Shaping a nanobody against a plant cyclase-like protein

The target is the probable RNA 3'-terminal phosphate cyclase-like protein of Arabidopsis thaliana. Its site consists mostly of loops with some helix, and offers hydrophobic side chains, exposed backbone and several glutamates.

Target sequence: MVMMKKMKGSQSFRQRLLLSTLSSTPISIDEIRADETIPGLRPHEVNLLRLLEIVTDDAVVDINETGTRLKYKPGTIVGGKNLVHSCSLSRSIGYYLEPLLLLGLFGKKPLSIRLKGITNDPRDASVDTFRSTTLNIIKRFGVPAEDLELKIEARGVAPNGGGEVLLTVPNIKTLSAVHWVEEGMVKKIRGTTFSTRVTSDFEHSMRFAARGIFNNLLPDVHIFQDHRAGAQAGKSPGYGISLAAETTTGCFISADTTVSCERPDETGELDVEKKERSPAEDTGVEVASWLLQEIEKGGVVDSTHQGLLFLLCALSEQDVSKVRVGTLSPYAVETLRNIKEFLGVKFAIKPDPLTGTVILKCTGSGLINLSRKLS

Starting nanobody: EVQLVESGGGLVQPGRSLTLSCAASGFTFSSYAYGWYRQAPGKQRELVAAISGGSTYYADSVKGRFTISRDNAKNSIYLQMNSLRPEDTALYYCARGRKYFVTYFDYWGQGTQVTVSS

In silico complex, binder last:
Amino acid sequence: MVMMKKMKGSQSFRQRLLLSTLSSTPISIDEIRADETIPGLRPHEVNLLRLLEIVTDDAVVDINETGTRLKYKPGTIVGGKNLVHSCSLSRSIGYYLEPLLLLGLFGKKPLSIRLKGITNDPRDASVDTFRSTTLNIIKRFGVPAEDLELKIEARGVAPNGGGEVLLTVPNIKTLSAVHWVEEGMVKKIRGTTFSTRVTSDFEHSMRFAARGIFNNLLPDVHIFQDHRAGAQAGKSPGYGISLAAETTTGCFISADTTVSCERPDETGELDVEKKERSPAEDTGVEVASWLLQEIEKGGVVDSTHQGLLFLLCALSEQDVSKVRVGTLSPYAVETLRNIKEFLGVKFAIKPDPLTGTVILKCTGSGLINLSRKLS
Amino acid sequence: EVQLVESGGGLVQPGRSLTLSCAASGFTFSSYAYGWYRQAPGKQRELVAAISGGSTYYADSVKGRFTISRDNAKNSIYLQMNSLRPEDTALYYCARGRKYFVTYFDYWGQGTQVTVSS
């Protein structure tokens, strides 16, 4: 038995599995929700383990009867074509996309995988945010742009999902270190509204409200509608909006949300309070305001992408990366701890009081994809 | 109470340099973006340069010749203009706008004249 890294609790489950797999470090996690009424791993956590078995070879997963203890021996990342995974409906496809994007880069073969489930949900970044913002962050680290793609084949929202995306990730040898401290200034805003099994008027309302805020800030604002019908509309009614700002230096800042609607005929009564206010209009205002708040925080990424940024820096070649972010989020701080634990990478953190931002520097771990097929 | 006061304009020969200054008061300096605009007779006002945080923007016509900067301790914005050309002749305005945005400035100074001629 190889030496296992011993850990406790349910925190950072996704990152622990990701970093375990990337670093080839077996882990043993005890006391997973051991004190809770329903102890052990959640459906989306078990489903993530199944996804790892699909994209790797020879992974060993040992879960006790109550799910409160996991022993995980990571496999070799393979990738491959024509893969399909049905994601648990307890979380969205976005929960799985984040680790999968990084794992796919270090596979033996390029990854092409179809993910089925919930495309849009407020608990995770939406597939729109992955397409507009997350992929662009990854490309900054030397990943070929034309080979990294996310296609939205069908939309699905909670509770029943029915969405589908096709993810393509190139396999690479190494990630490049970055010097990324210039935020630039916002030059354009792009967005997408969607609606499934509800009137497309919700999209018009969200778009109109958001444009009302942005029209006083810049001229280049385009918010596209994506009303889905039939098989592409999934199995549940809902609507939402995703917004991204692009800056003059190529930074992307995003915000999104999704509203899951109850079926009107099943309730028998529409919420009178919602009829007196336009919930779609409020949603448009809220996301637009959130985007502006993220922009004002500064940094080259929004607060929800700080963790990914630090993972990329830490995985990169053995050279110095330097990045600017706004106030560190709790998730970002947790990410820094996990990076140190698994990769031995320490970040130097220097506040910049003149701008209200923070500079982070590290020397990457120098992860090399030794399994990569050259042709 | 919001004030943007430009200074440093004047008459200069082609090829020479000039530094414009803009003193800001009446508001929290670090909360805003700043720009320099110019307006030649009979033409529309055009953005020349902008600065927000550590980020700068330059119009193509001045890129490589002009440098925008700021001094947070003095609440001041500067425009260093090198290799001046007759077509740079204009009334130059300092402007304030929303942090991290290039356009739609909400307050303007009175302007300072720059004339480039032999």

All structures and binding outcomes here are computed, and none is measured. Numbering runs sequentially along each chain, with no antibody scheme.

At the start, the binder's CDR2 loop lies against target G184 and M185. In its CDR3 loop, R98 forms a salt bridge with target E296, Y100 hydrogen-bonds to target E183 and V186, and F101 rests on target V186, L217, L292 and I295. Each round makes substitutions in the running best, initially this nanobody.

Is S55→A/Y57→I likely to harm binding? No, it is predicted to help. Binder Y57 only grazes target M185, whereas I57 sits against it, a good match between aliphatic and methionine side chains. A55 gives up serine's hydrogen bond to the target G184 backbone but touches both G184 and M185, and binder N72 gains a bond to the target L354 backbone. Better cover for M185 may explain the gain, though neither substitution is tested alone. Both are carried forward.

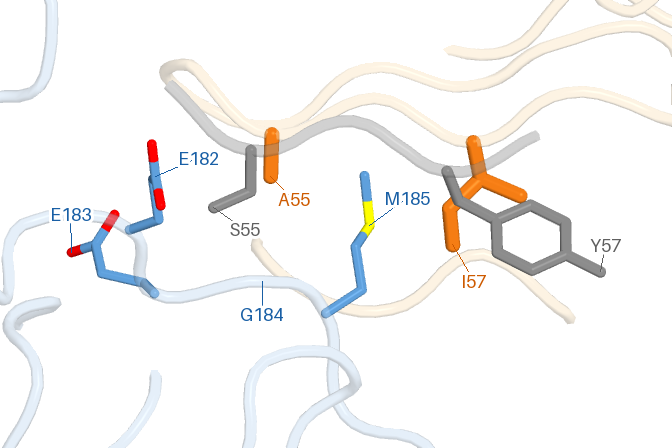
S55→A/Y57→I is shown with old side chains in gray, new ones in orange, and target E182 to M185 in blue. The close-ups each come from a single predicted structure, whose polar contacts are dashed; the discussion ignores those that don't recur across predictions.

A quick check on S52→A/A55→S: gain, loss or wash? A predicted loss. Binder position 52 still touches target M185, and 55 still touches G184 and M185, though the returning serine does not recover its hydrogen bond. These unchanged contacts leave the loss unexplained, and the running best stands.

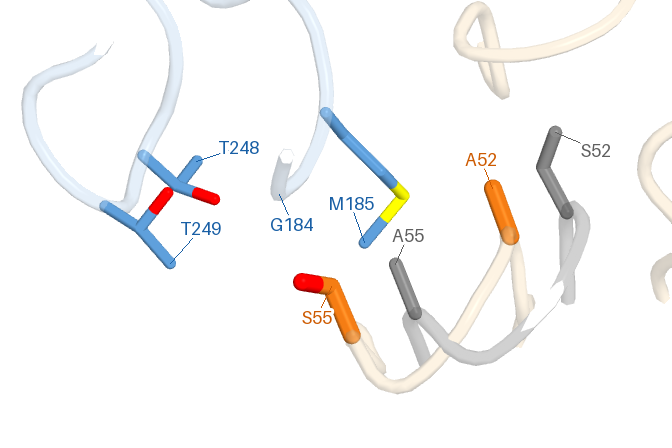
S52→A/A55→S is shown beside target G184, M185, T248 and T249.

Could A55→S/G97→D/T103→R weaken the interaction? Yes, it is expected to. S55 regains its bond to the target G184 backbone, but R103 touches only target P219, where threonine also reaches L218. Position 97 has no lasting target contact either way. The long arginine may fit this nonpolar patch poorly, or losing glycine may strain CDR3. The set is dropped.

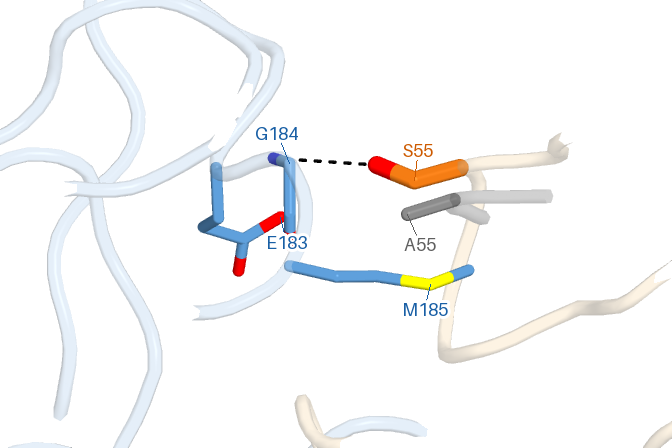
A55→S is shown beside target E183, G184 and M185.

Suppose G53→S/G54→Y/A55→L/I57→D goes in: what happens to binding? Predicted binding falls sharply. The nanobody can no longer be placed reliably, so there are no new contacts to read. Previously, binder A55 and I57 lie on target M185, and G53 brushes T355. Replacing two glycines may distort CDR2, and aspartate is a poor partner for methionine, but the causes cannot be separated. None of the four is kept.

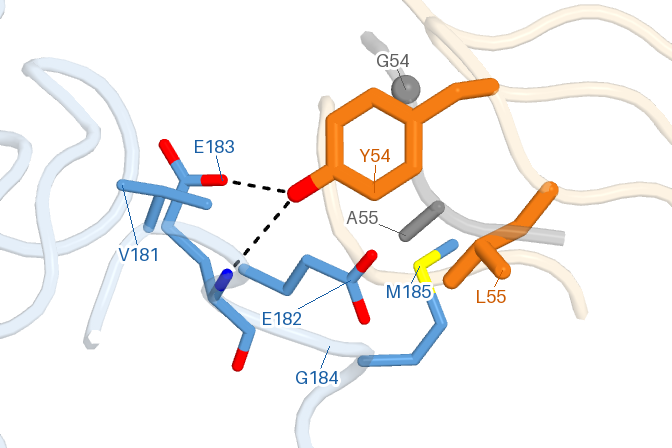
G54→Y/A55→L is shown beside target V181 to M185.

Is S30→N/A55→S/T103→N/F105→M/Y107→V likely to be harmful? No, the predicted benefit is large. N30 now brushes target L354, S55 bonds to the G184 backbone, and N103 keeps threonine's contacts with L218 and P219. Binder Y104 gains contact with target P219, while N72 loses its bond to L354. Positions 105 and 107 make no stable target contact before or after, so any effect is presumably indirect, perhaps through CDR3's shape. No single substitution can take the credit, and all five enter the running best.

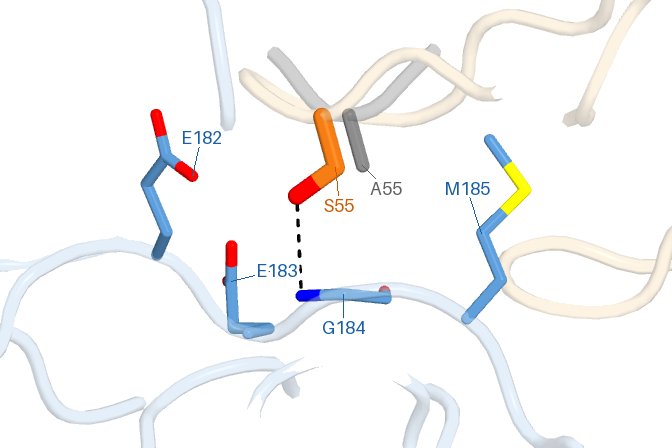
A55→S is shown beside target E182 to M185.

Is R96→K/N103→D a gain, a loss or a wash? A slight computed gain. D103 lies on target L218 and P219 just as the similarly shaped asparagine does, and position 96 stays off the interface. Binder N72 now rests against target L354 and bonds to its backbone again. That may contribute, but the substituted residues' own contacts offer no explanation. Both substitutions are kept.

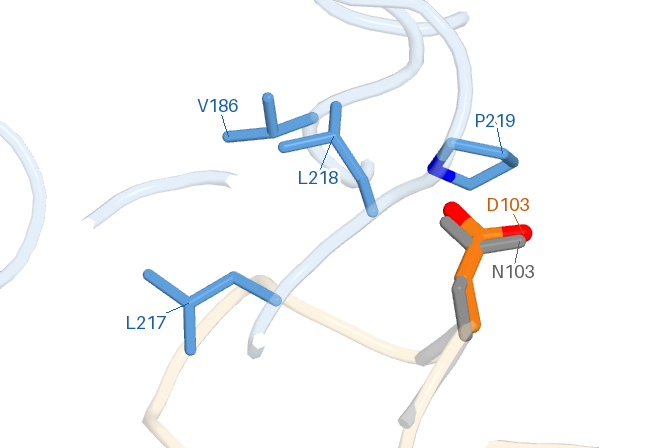
N103→D is shown beside target V186, L217, L218 and P219.

Could N30→S/Y34→M/I57→M weaken the interaction? Yes, the prediction is slightly weaker. M57 keeps isoleucine's contact with target M185 and adds T248, while position 34 remains outside the interface. S30 grazes only target L354, where asparagine also grazes P353, and binder N72 stops resting against L354. A looser fit on that loop may outweigh methionine's extra reach. The running best is unchanged.

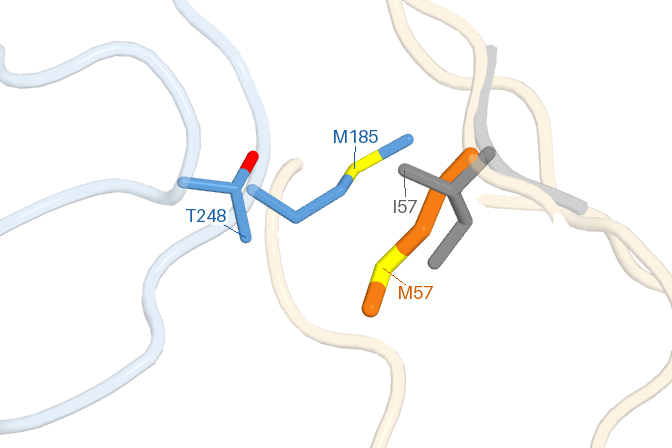
I57→M is shown beside target M185 and T248.

What happens to binding with N30→S/K96→R/Y104→F? It is predicted to decrease slightly. F104 covers the same target stretch as tyrosine, N215 through P219, so those contacts do not seem to need the hydroxyl. S30 loses the light touch on target P353 and L354, and binder N72 loses its packing against L354. Position 96 still has no lasting target contact, but binder R98 loses its salt bridge to E296. Any of these losses could matter, and the set is left behind.

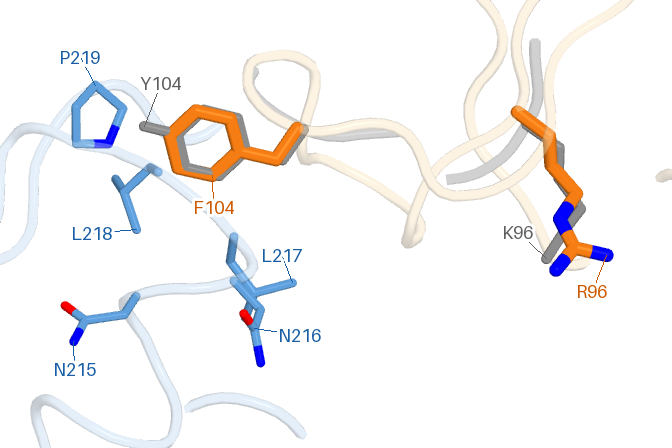
K96→R/Y104→F is shown with target N215 to P219.

Is N30→S/Y34→M/K96→A likely to hurt binding? No, it is predicted to be about neutral. S30 still brushes target L354, and positions 34 and 96 stay off the interface. The salt bridge from binder R98 to target E296 disappears again, this time with no net cost, which suggests that it is not decisive. The running best stays.

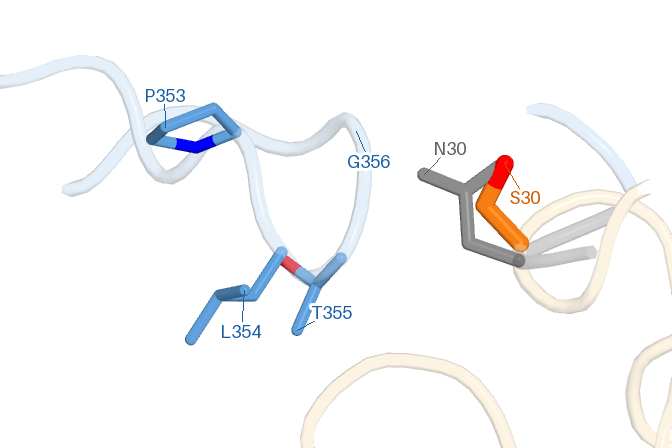
N30→S is shown beside target P353 to G356.

Now Y34→L alone: gain, loss or wash? A predicted gain, and it belongs to this one substitution. Neither side chain makes a lasting target contact, yet binder N30 gains a hydrogen bond to the target L354 backbone as N72 loses its own. The smaller leucine may let the CDR1 loop settle differently and position N30 better. L34 joins the running best.

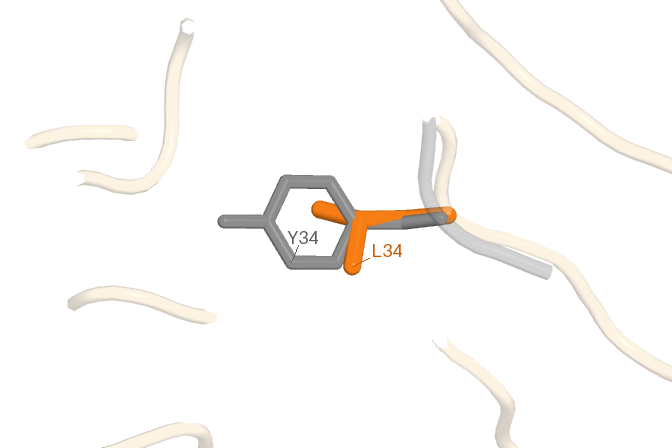
Y34→L is shown, with no target residue near enough to draw.

Could N30→S/L34→Y/I57→M weaken the interaction? Yes, it is expected to, slightly. S30 lacks asparagine's bond to the target L354 backbone, perhaps because serine is too short, and Y34 undoes the previous substitution without engaging the target. M57 again adds target T248 to its M185 contact, again with no net benefit for the set. Nothing is carried forward.

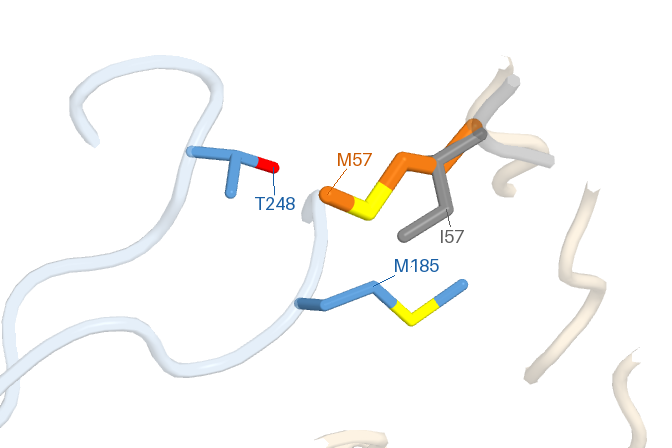
I57→M is shown next to target M185 and T248.

If V102→L goes in, what happens to binding? Modelled binding decreases. Both side chains touch target M185, but with leucine, binder I57 loses its contact there. Binder N30 and K99 also lose their bonds to the backbone of target L354 and T355, respectively, although R70 and N72 gain bonds to L354. The larger side chain seems to shift how the nanobody sits, so valine stays.

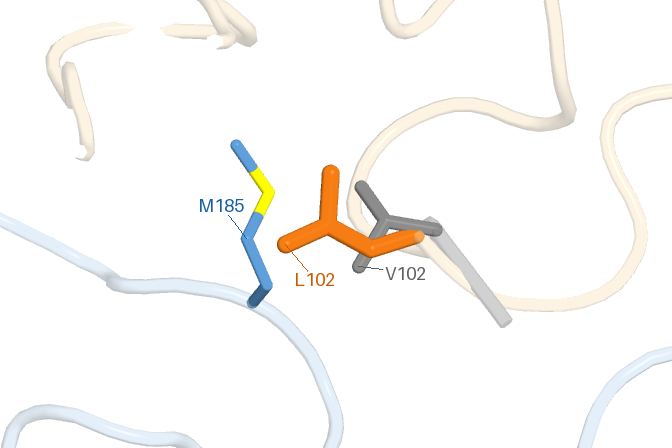
V102→L is shown beside target M185.

Is N30→L/K99→H likely to be harmful? Yes, it is predicted to be. Binder N30 and K99 both hydrogen-bond to the target backbone at L354 and T355. In their place, L30 simply leans on target T355 and H99 on E296. Binder Y104 also loses target N215, and new bonds from R70 and N72 to L354 do not make up the difference. Exposed backbone plausibly suits polar side chains that can reach it, and leucine's side chain cannot hydrogen-bond. The pair is dropped.

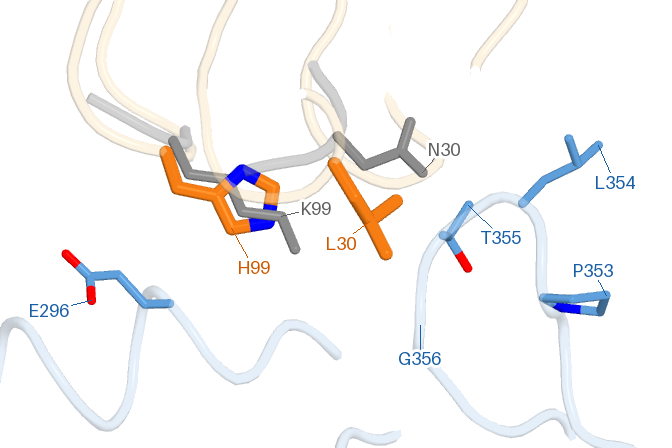
N30→L/K99→H is shown beside target E296 and P353 to G356.

A quick check on L34→Y/K96→R/Y104→W: gain, loss or wash? A large predicted loss. Binder Y104 spans target N215 through P219, whereas W104 touches only N216 and L217. Positions 34 and 96 stay off the interface. Binder N30 loses its bond to target L354, and G54 and S55 lose backbone-mediated bonds with E183, though S55 gains a bond to E182 and A50 meets M185. Tryptophan may be too bulky here, but this round also reverses earlier substitutions at 34 and 96, so the blame may be shared. The set is not kept.

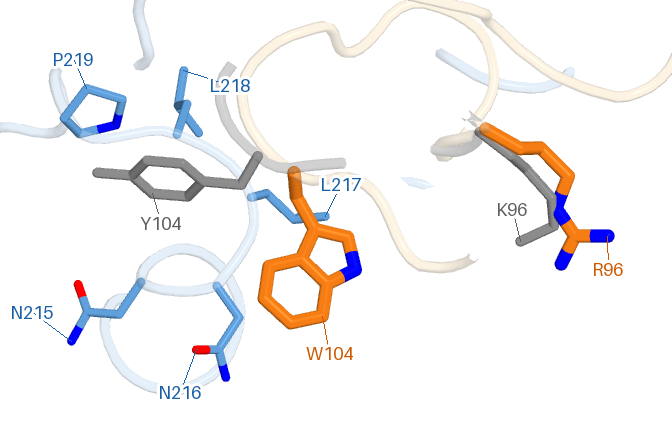
K96→R/Y104→W is shown with target N215 to P219.

The overall best comes from the Y34→L round. It carries S30→N/Y34→L/Y57→I/R96→K/T103→D/F105→M/Y107→V and is predicted to bind far better than the start, with a confidently modelled interface.

Final nanobody: EVQLVESGGGLVQPGRSLTLSCAASGFTFNSYALGWYRQAPGKQRELVAAISGGSTIYADSVKGRFTISRDNAKNSIYLQMNSLRPEDTALYYCAKGRKYFVDYMDVWGQGTQVTVSS

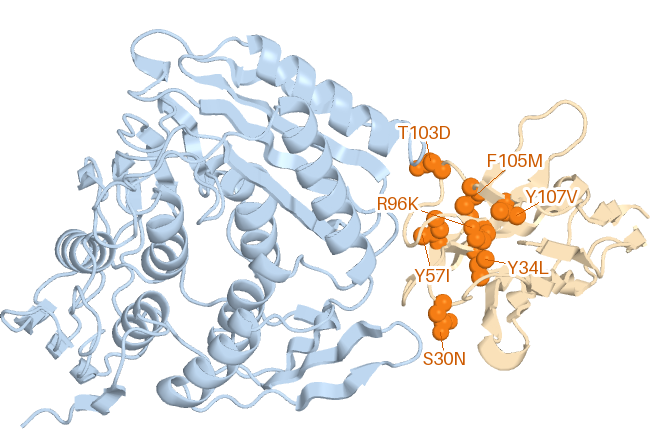
The whole final complex is shown with the target in pale blue, the binder in pale orange and the side chains that differ from the start as orange spheres.

So what does this target want? The predictions favor an aromatic CDR3, with Y100 bonded to target E183 and V186, F101 on the hydrophobic patch around L217, L292 and I295, and Y104 along N215 to P219. Y100 and F101 are never varied, so their role is inferred from contacts alone. Around target M185, the favored binder has S52 and the compact, branched I57 and V102, while a small polar or acidic residue at 103 lies on target L218 and P219.

At the edges, the predictions favor hydrogen bonds to target backbone: S55 to E183 and G184, N30 to L354, and K99 to T355. Leucine at binder position 34 helps from outside the interface. They disfavor leucine at 102 and, on the less certain evidence of combined substitutions, tryptophan at 104, arginine at 103, removing the bonding side chains at 30 and 99, and rebuilding the glycine-rich CDR2 with bulk and charge.